The surface our binder covers is mostly loop. One stretch offers a phenylalanine and a proline among polar neighbours, while another leads from an arginine on a strand into the start of a helix. The target's amino terminus also lies within reach.

The target is a GIY-YIG nuclease family protein from a Gammaproteobacteria bacterium: MPVIGQTTLKGASGQEYPFKVFTSETRLNDFIPGIYAVVKQTAGEDGESTVDEVLFIGTSQNVDVDLQKHGKRNCFEENGFNAICLHRTANNDTHKAVAEDLLGAISPTCN

We start from this minibinder of 74 residues: DQAEEVFLQLARAIENLLKKIKKTGDAELYQEELEDKVEMIDIVLREFRNSLSSKNKATLRSYKKILESYLKSI

Predicted starting complex, target first:
Amino acid sequence: MPVIGQTTLKGASGQEYPFKVFTSETRLNDFIPGIYAVVKQTAGEDGESTVDEVLFIGTSQNVDVDLQKHGKRNCFEENGFNAICLHRTANNDTHKAVAEDLLGAISPTCN
Amino acid sequence: DQAEEVFLQLARAIENLLKKIKKTGDAELYQEELEDKVEMIDIVLREFRNSLSSKNKATLRSYKKILESYLKSI
């Protein structure tokens, strides 16, 4: 699963969270837990990705599986998503805390 | 509980990786997946240090040694 860039997203707390960026067509490896963002992005210098729009923020214990049968996929496609951003962590309490912080600052189009 | 479920999922993913390497006889084809699962072991050992059983921690540490051995052989 090739990384195409990196970016940060800021939560309502002011905490910044690093994300690795993958193309929307990338299959992730088996057992990748974390917080994911479905986005429209523009590639910048030195592997920096600029997030133009956040379409969805979610959590999963297996992100690839969630993405393959996602209930919001029609919304993602209609809005022209081109990337998946991943913040890797396995703990469900961390998943909840980070997602709530991000959603406090970001109003994703498809959530 | 959550730690047991995470352990079982990670162990299954590692076993599936090891089976693919054994079937093909080529660890280099799976270098990215090997590195990924070493990182996942470290994350899980850190994040669940207070809730994983001693047996499950030992199993993950044993897997890590196996995966690192494959990486060194590349």
């Amino acid at each position: 699963m090739p990384v195409i860039g990196q970016t940060t997203l800021k939560g309502a707390s002011g905490q910044e969270y690093p994300f690795k960026v993958f193309t929307s067509e990338t299959r992730l490896n088996d057992f990748i837990p974390g917080i994911y963002a479905v986005v429209k992005q523009t590639a910048g210098e030195d592997g920096e990705s600029t997030v133009d729009e956040v379409l969805f923020i979610g959590t999963s214990q297996n992100v690839d599986v969630d993405l393959q049968k996602h209930g919001k996929r029609n919304c993602f496609e209609e809005n022209g998503f081109n990337a998946i951003c991943l913040h890797r962590t396995a703990n469900n309490d961390t998943h909840k805390a980070v997602a709530e912080d991000l959603l406090g600052a970001i109003s994703p189009t498809c959530n | 509980d959550q730690a047991e479920e995470v352990f079982l999922q990670l162990a299954r993913a590692i076993e599936n990786l090891l089976k693919k390497i054994k079937k093909t006889g080529d660890a280099e084809l799976y270098q990215e997946e090997l590195e990924d699962k070493v990182e996942m072991i470290d994350i899980v050992l850190r994040e669940f240090r207070n809730s994983l059983s001693s047996k499950n921690k030992a199993t993950l540490r044993s897997y890590k040694k196996i995966l690192e051995s494959y990486l060194k052989s590349i």

The binder's second helix makes most of the contacts, including those to target Arg88, while its first helix reaches target Phe31, Asn91 and Asn92. Every structure here is computed, as is every verdict on whether binding rises, falls or holds; nothing is measured. Each design is made from, and compared with, the best so far, which we call the baseline.

## Design 1

We begin with N16L/E32T/D36Y/E39R. Binder Asn16 grazes target Asp30, binder Glu32 hydrogen-bonds to target Asn29 and the Met1 backbone, and binder Asp36 and Glu39 form salt bridges to target Arg88.

The predicted interaction suffers badly, and no reliable arrangement of the complex emerges. Removing acids near Arg88 while adding a positive charge is a plausible cause, though no substitution is tested alone.

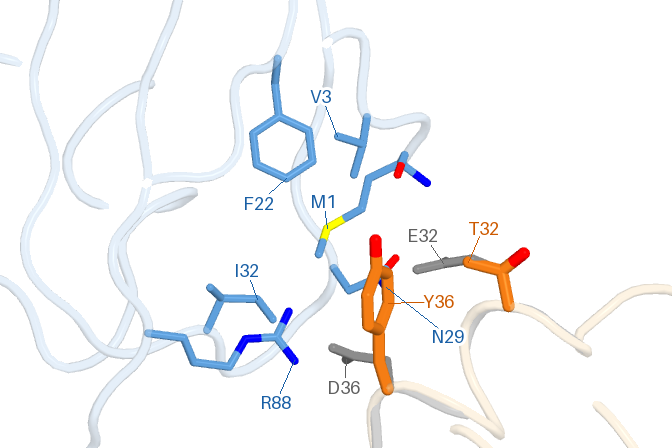
D36Y and E32T are overlaid on the earlier pose near target Met1, Asn29 and Arg88, with old side chains gray, new ones orange and target residues blue. In every panel, a dashed line is a polar contact in that particular model; a bond that most other predictions lack is treated as absent in the text.

## Design 2

Next comes V6I/L10V/E39Q/F48R. In the binder's first helix, Val6 brushes target Phe31, Gln61 and Ala90, and Leu10 rests against Phe31. In its second, Glu39 pairs with target Arg88, and Phe48 covers target Ala90 and Asn91.

Binding-wise, this variant is predicted to be severely impaired. Its placement is uncertain, but it may lose both nonpolar packing and charge attraction.

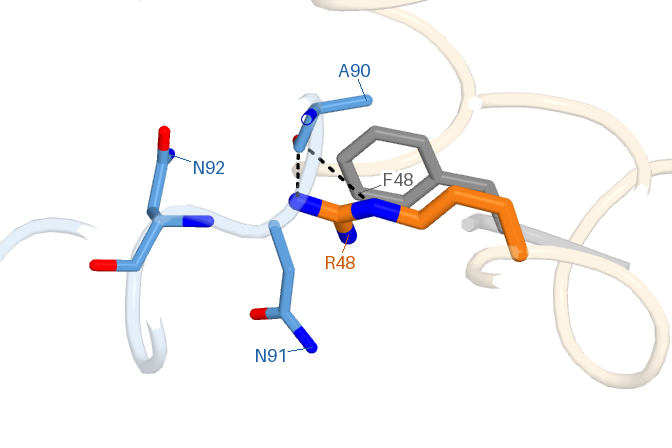
F48R is shown beside target Ala90, Asn91 and Asn92.

## Design 3

Now consider Q2N/K37R/E47K/F48Y. Binder Gln2 and Lys37 hydrogen-bond to the target backbone at Asn92 and Asp30, respectively. Binder Glu47 bonds to target Thr89 and the backbone of Ala90 and Asn91, where binder Phe48 also rests.

Predicted binding is far weaker, with no dependable pose. One suspect is Lys47, which cannot accept hydrogen bonds from backbone amides as glutamate can.

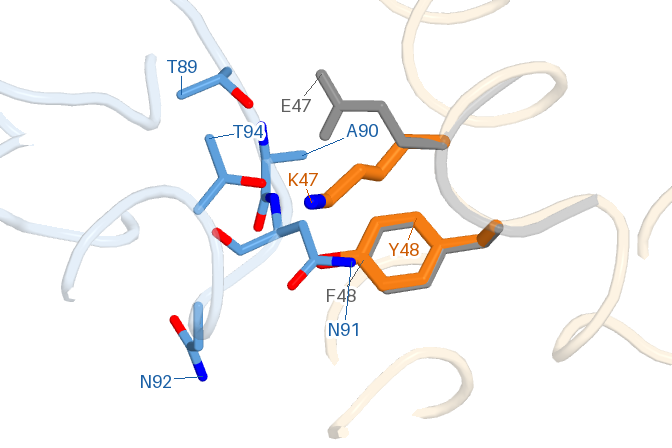
E47K and F48Y are overlaid on the earlier pose near target Thr89, Ala90 and Asn91.

## Design 4

D36N alone turns an acid in the binder's second helix into an amide of similar size. The original aspartate forms a salt bridge to target Arg88.

The modelled interaction suffers greatly. Asn36 still touches Arg88 and hydrogen-bonds to it, while binder Glu32 loses its bond to target Asn29. With shape so nearly preserved, the missing charge is the likely problem.

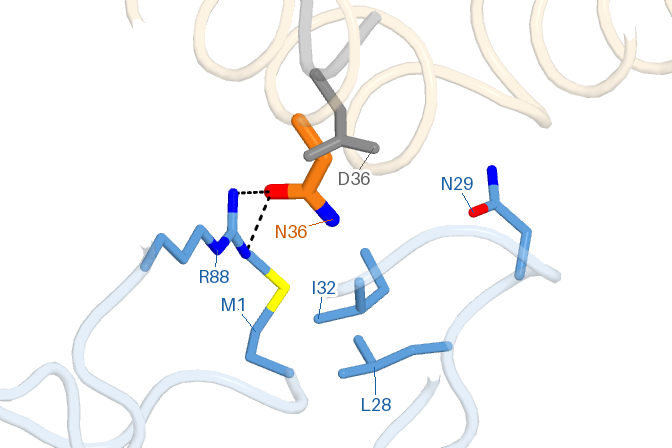
D36N is shown with target Met1, Asn29, Ile32 and Arg88.

## Design 5

V6S/N16H/M40I/E47M changes the binder's lightly engaged Val6 and Asn16. It also replaces Met40, which lies against target Phe31, Pro33 and Arg88, and Glu47, which bonds to target Thr89 through Asn91.

In the prediction, binding is heavily impaired, and the binder cannot be placed with confidence. Methionine cannot reproduce the hydrogen bonds of Glu47, although the other substitutions may contribute.

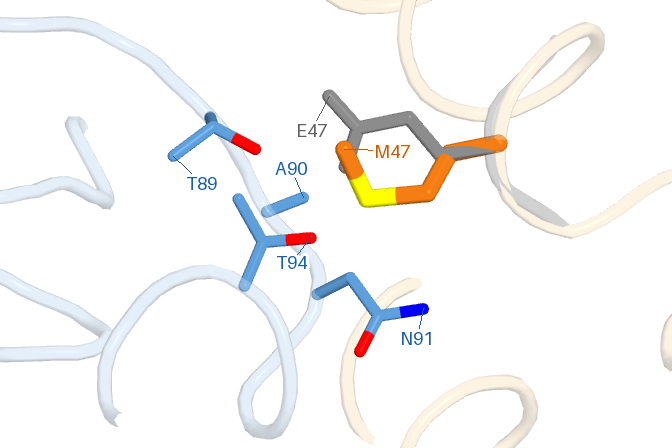
E47M is overlaid on the earlier pose beside target Thr89, Ala90, Asn91 and Thr94.

## Design 6

In Q9W/L10E/A13S/E33I, we replace binder Gln9 and Leu10, which lean on target Phe31. Binder Ala13 skims target Asp30 and Phe31, and binder Glu33 just reaches target Asn29.

Computed binding is much weaker, and there are no trustworthy contacts to inspect. Putting a charge where leucine meets an aromatic ring may be part of the cost.

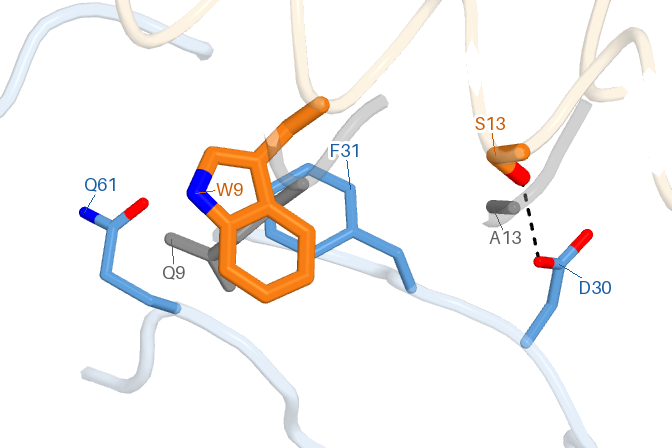
Q9W and A13S appear with target Asp30, Phe31 and Gln61.

## Design 7

K37A trims a lysine in the binder's second helix that hydrogen-bonds to the backbone of target Asp30.

The predicted interaction suffers. Ala37 only grazes target Asn29. Binder Val6 and Ala13 settle against target Phe31, and binder Asn16 bonds to Asp30, but binder Glu32 and Glu39 lose their links to target Asn29 and Arg88. The polar losses seem to outweigh the gains.

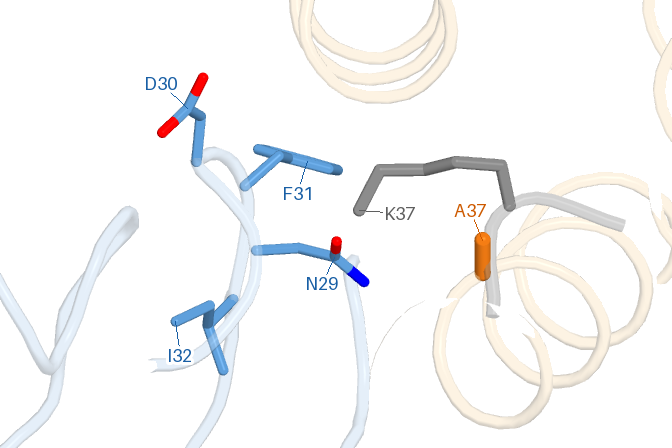
K37A is shown alongside target Asn29, Asp30, Phe31 and Ile32.

## Design 8

V44I adds a carbon to a valine in the binder's second helix that has only a glancing contact with target Ala90.

Binding-wise, the variant is predicted to be essentially unchanged. Isoleucine meets Ala90 just as lightly, suggesting that the extra bulk neither fills a gap nor collides. The starting design remains our baseline.

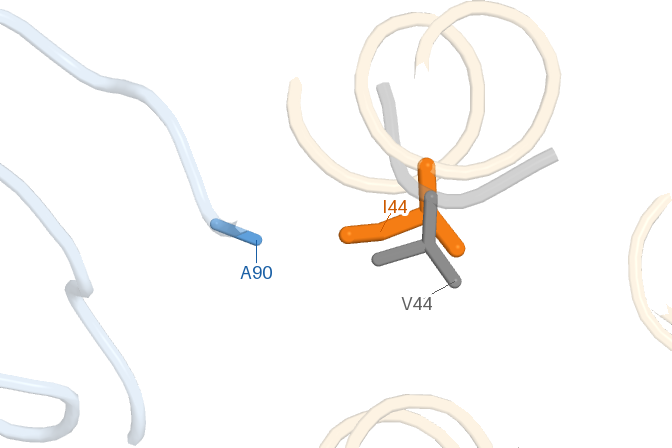
V44I appears next to target Ala90.

## Design 9

D36F puts an aromatic ring in place of the binder aspartate that pairs with target Arg88.

Binding after D36F is expected to be far weaker. The ring lies against target Met1, Phe22 and Arg88, but the salt bridge is gone, as is the bond from binder Glu32 to target Asn29. Added packing apparently cannot replace charge here.

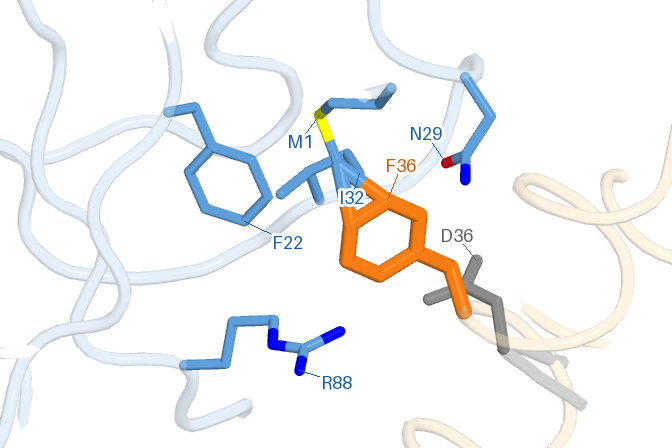
D36F is shown among target Met1, Phe22, Asn29, Ile32 and Arg88.

## Design 10

Take E4R/Q9D/M40E/R49K. Binder Glu4 and Arg49 have no lasting contact with the target. Binder Gln9 and Met40 both touch target Phe31, and Met40 also meets target Pro33 and Arg88.

The computed interaction suffers severely. With no credible model of the complex, contacts cannot tell us which substitution is responsible.

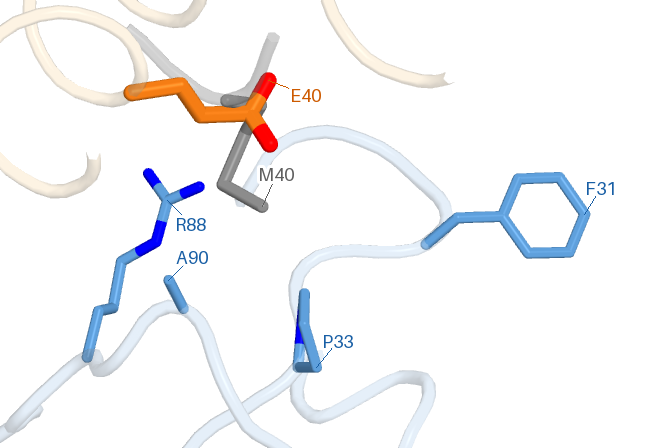
M40E appears with target Phe31, Pro33, Arg88 and Ala90.

## Design 11

D36S offers a small hydroxyl side chain where the binder's aspartate makes its salt bridge to target Arg88.

Predicted binding is greatly impaired. Ser36 hydrogen-bonds to Arg88, and binder Glu32 again loses target Asn29. An amide, a ring and a hydroxyl all fare poorly here, pointing to what they all lack: a negative charge.

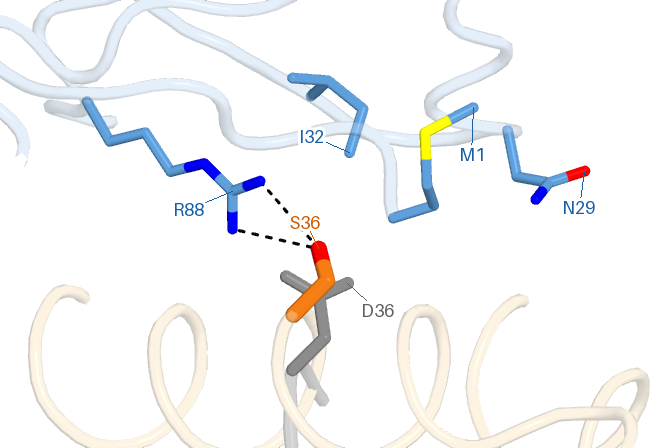
D36S is shown with target Met1, Asn29, Ile32 and Arg88.

## Design 12

Next is K37A/M40E/D42E/S51T. Binder Lys37 bonds to the backbone of target Asp30, and binder Met40 sits against target Phe31, Pro33 and Arg88. The binder's Asp42, in the second helix, and Ser51, in a loop, make no consistent contact.

Predicted binding is stronger, and all four substitutions enter the baseline. Glu40 keeps contact with Phe31 and Pro33 while adding a salt bridge to Arg88. Binder Ala37, Ala13 and Asp36 now nestle against Phe31, and Asp36 gains a backbone hydrogen bond with Arg88. Meanwhile, binder Gln9 and Leu10 lose their packing against Phe31, and binder Glu32 loses its bond to target Asn29.

More negative charge around the arginine and a new fit around the ring may explain the gain. Yet K37A is unfavorable alone, and M40E fares poorly in other company, so the credit belongs to the combination.

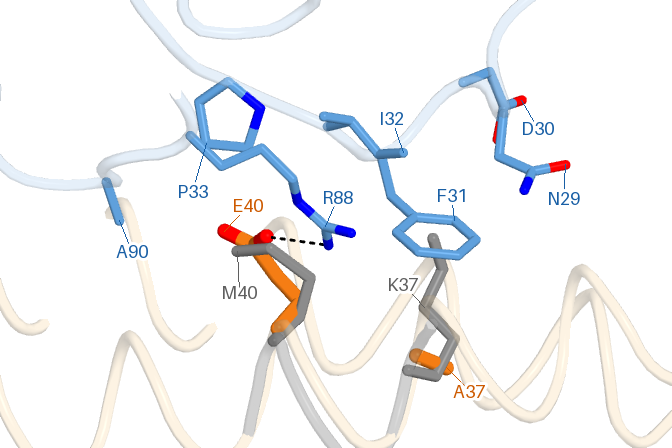
M40E and K37A appear with target Asp30, Phe31, Pro33 and Arg88.

## Design 13

On this new baseline, E47M replaces the binder glutamate that hydrogen-bonds to target Thr89 and the backbone of Ala90 and Asn91.

The modelled interaction suffers badly, leaving no well-defined pose. Methionine has comparable reach but no carboxylate, so those hydrogen bonds probably anchor this end of the second helix.

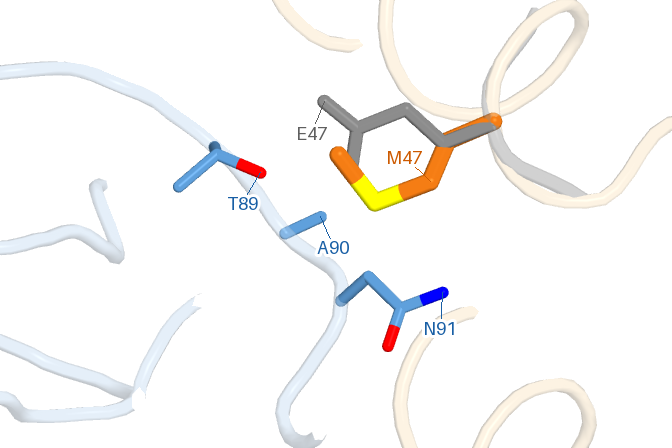
E47M is overlaid on the earlier pose near target Thr89, Ala90 and Asn91.

## Design 14

I43S changes the binder isoleucine one helical turn earlier, which rests against target Arg88.

Binding-wise, the variant is computed to be severely impaired, and its position on the target is unresolved. Small, polar serine probably removes nonpolar support for the arginine, and it may also make the helix less stable.

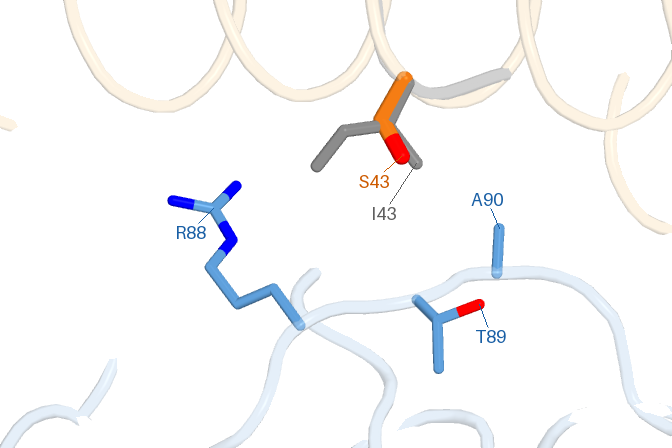
I43S is overlaid on the earlier pose beside target Arg88, Thr89 and Ala90.

## Design 15

E32D shortens an acid in the binder's second helix by one carbon. In the current baseline, Glu32 hydrogen-bonds to the backbone of target Met1.

Binding after E32D is predicted to be stronger, and we carry it forward. Asp32 keeps the Met1 bond and recovers the one to target Asn29. The shorter side chain likely positions its carboxylate to serve both partners, with less flexibility to give up.

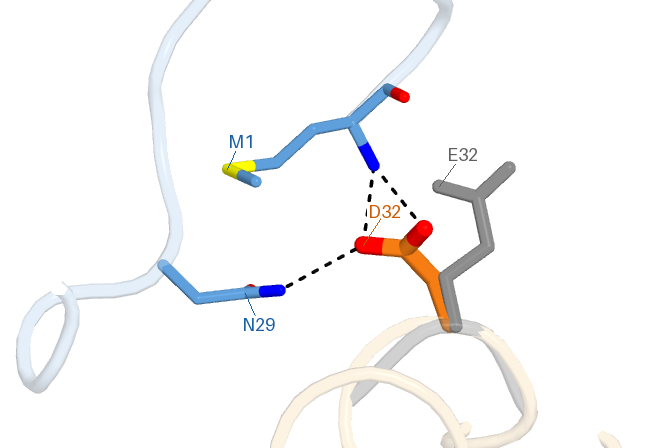
E32D is shown with target Met1 and Asn29.

## Design 16

Now we try V6A/E33W/E40M/I43L. Binder Glu40 touches target Pro33 and pairs with Arg88. The other contacts are faint in this baseline: binder Val6 with target Gln61 and Ala90, Glu33 with target Asn29 and Phe31, and Ile43 with target Arg88 through Ala90.

The predicted interaction suffers greatly, and no convincing complex appears. Losing the Glu40 salt bridge is a reasonable explanation, though the accompanying substitutions prevent a firm assignment.

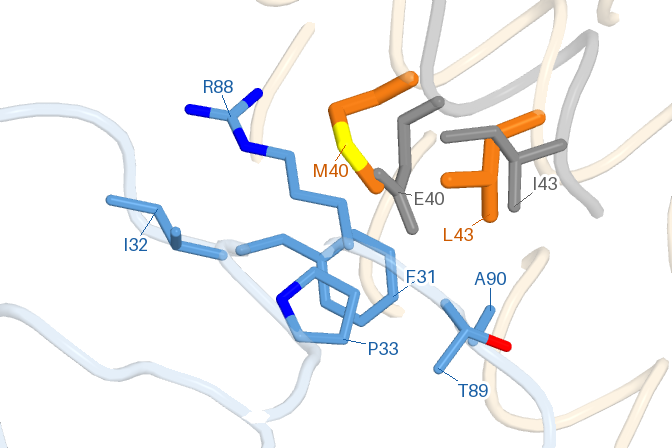
E40M and I43L appear with target Phe31, Pro33, Arg88, Thr89 and Ala90.

## Design 17

A37G removes the binder methyl group that sits against target Phe31.

Modelled binding is sharply impaired. Glycine hardly reaches the ring, and it also favors a helix less than alanine does. Either effect could explain why so small a substitution costs so much.

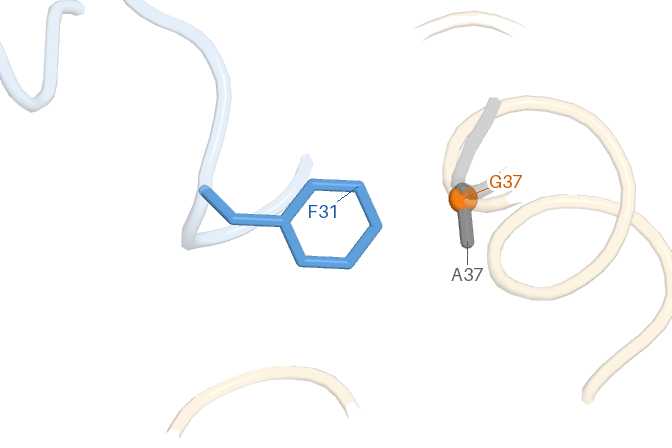
A37G is shown beside target Phe31.

## Design 18

Q2E turns an amide into an acid at the start of the binder's first helix. Gln2 lies against target Asn92 and hydrogen-bonds to its backbone.

Computed binding is far weaker. Glu2 retains those contacts but brings a negative charge close to target Asp93, and binder Asp32 loses its bond to target Asn29. Repulsion is the likely culprit, and new packing between binder Glu33 and Asn29 does not appear to compensate.

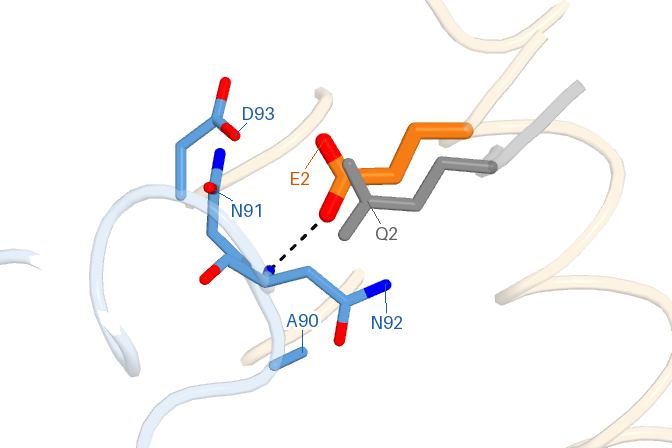
Q2E appears with target Ala90, Asn91, Asn92 and Asp93.

## Design 19

Consider Q9E/D32N/A37N/I43V. Binder Asp32 bonds to target Met1 and Asn29, and binder Ala37 meets target Phe31. Binder Gln9 brushes target Gln61, while binder Ile43 skims target Arg88 through Ala90.

The interaction is predicted to suffer heavily, with no reliable pose to interpret. Neutralizing Asp32 or crowding Phe31 with a polar side chain could each contribute.

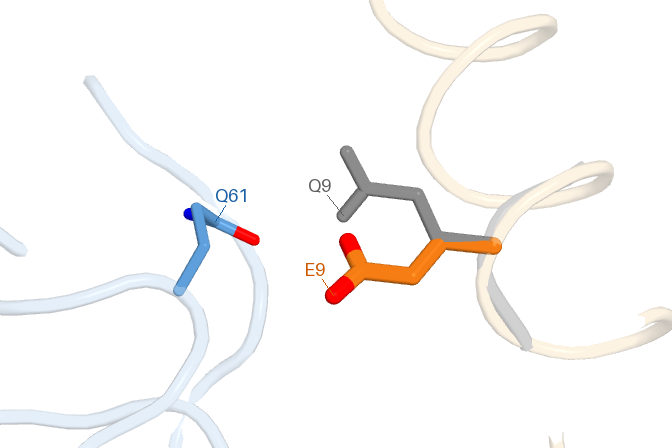
Q9E is overlaid on the earlier pose near target Gln61.

## What this target wants

The best overall is design 15, which carries E32D/K37A/M40E/D42E/S51T. It has a confidently modelled interface and is predicted to bind far better than the starting design.

Here is its sequence: DQAEEVFLQLARAIENLLKKIKKTGDAELYQDELEDAVEEIEIVLREFRNTLSSKNKATLRSYKKILESYLKSI

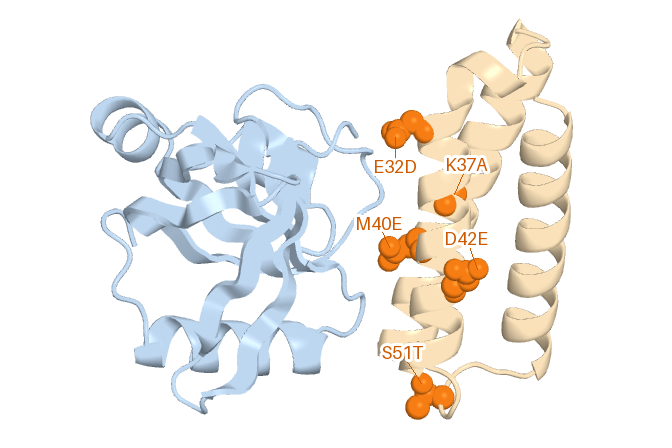
The final complex shows the target in pale blue and the binder in pale orange, with side chains that differ from the start as orange spheres.

The predictions favor a helix that surrounds target Arg88 with acids, at binder positions 36, 39 and 40. The evidence is clearest for Asp36, since Glu39 and Glu40 change only alongside other substitutions. They also favor a carboxylate toward each end of that helix: the short Asp32 for target Met1 and Asn29, and Glu47 for target Thr89 and the backbone that follows it.

Nonpolar contacts complete the fit. Binder Ala13 and Ala37 give target Phe31 small side chains to rest against, though alanine at 37 is favored over lysine only in combination. Binder Ile43 supplies hydrophobic bulk near Arg88, and binder Phe48 covers target Ala90 and Asn91, although it is never varied alone. Binder position 44 tolerates valine or isoleucine, while position 2 does better with neutral glutamine against target Asn92.

On the binder, the predictions argue against a neutral residue at 36, methionine at 47, serine at 43 and glycine at 37. They also argue against adding acids indiscriminately: negative charge is favored beside target Arg88 and disfavored beside target Asp93.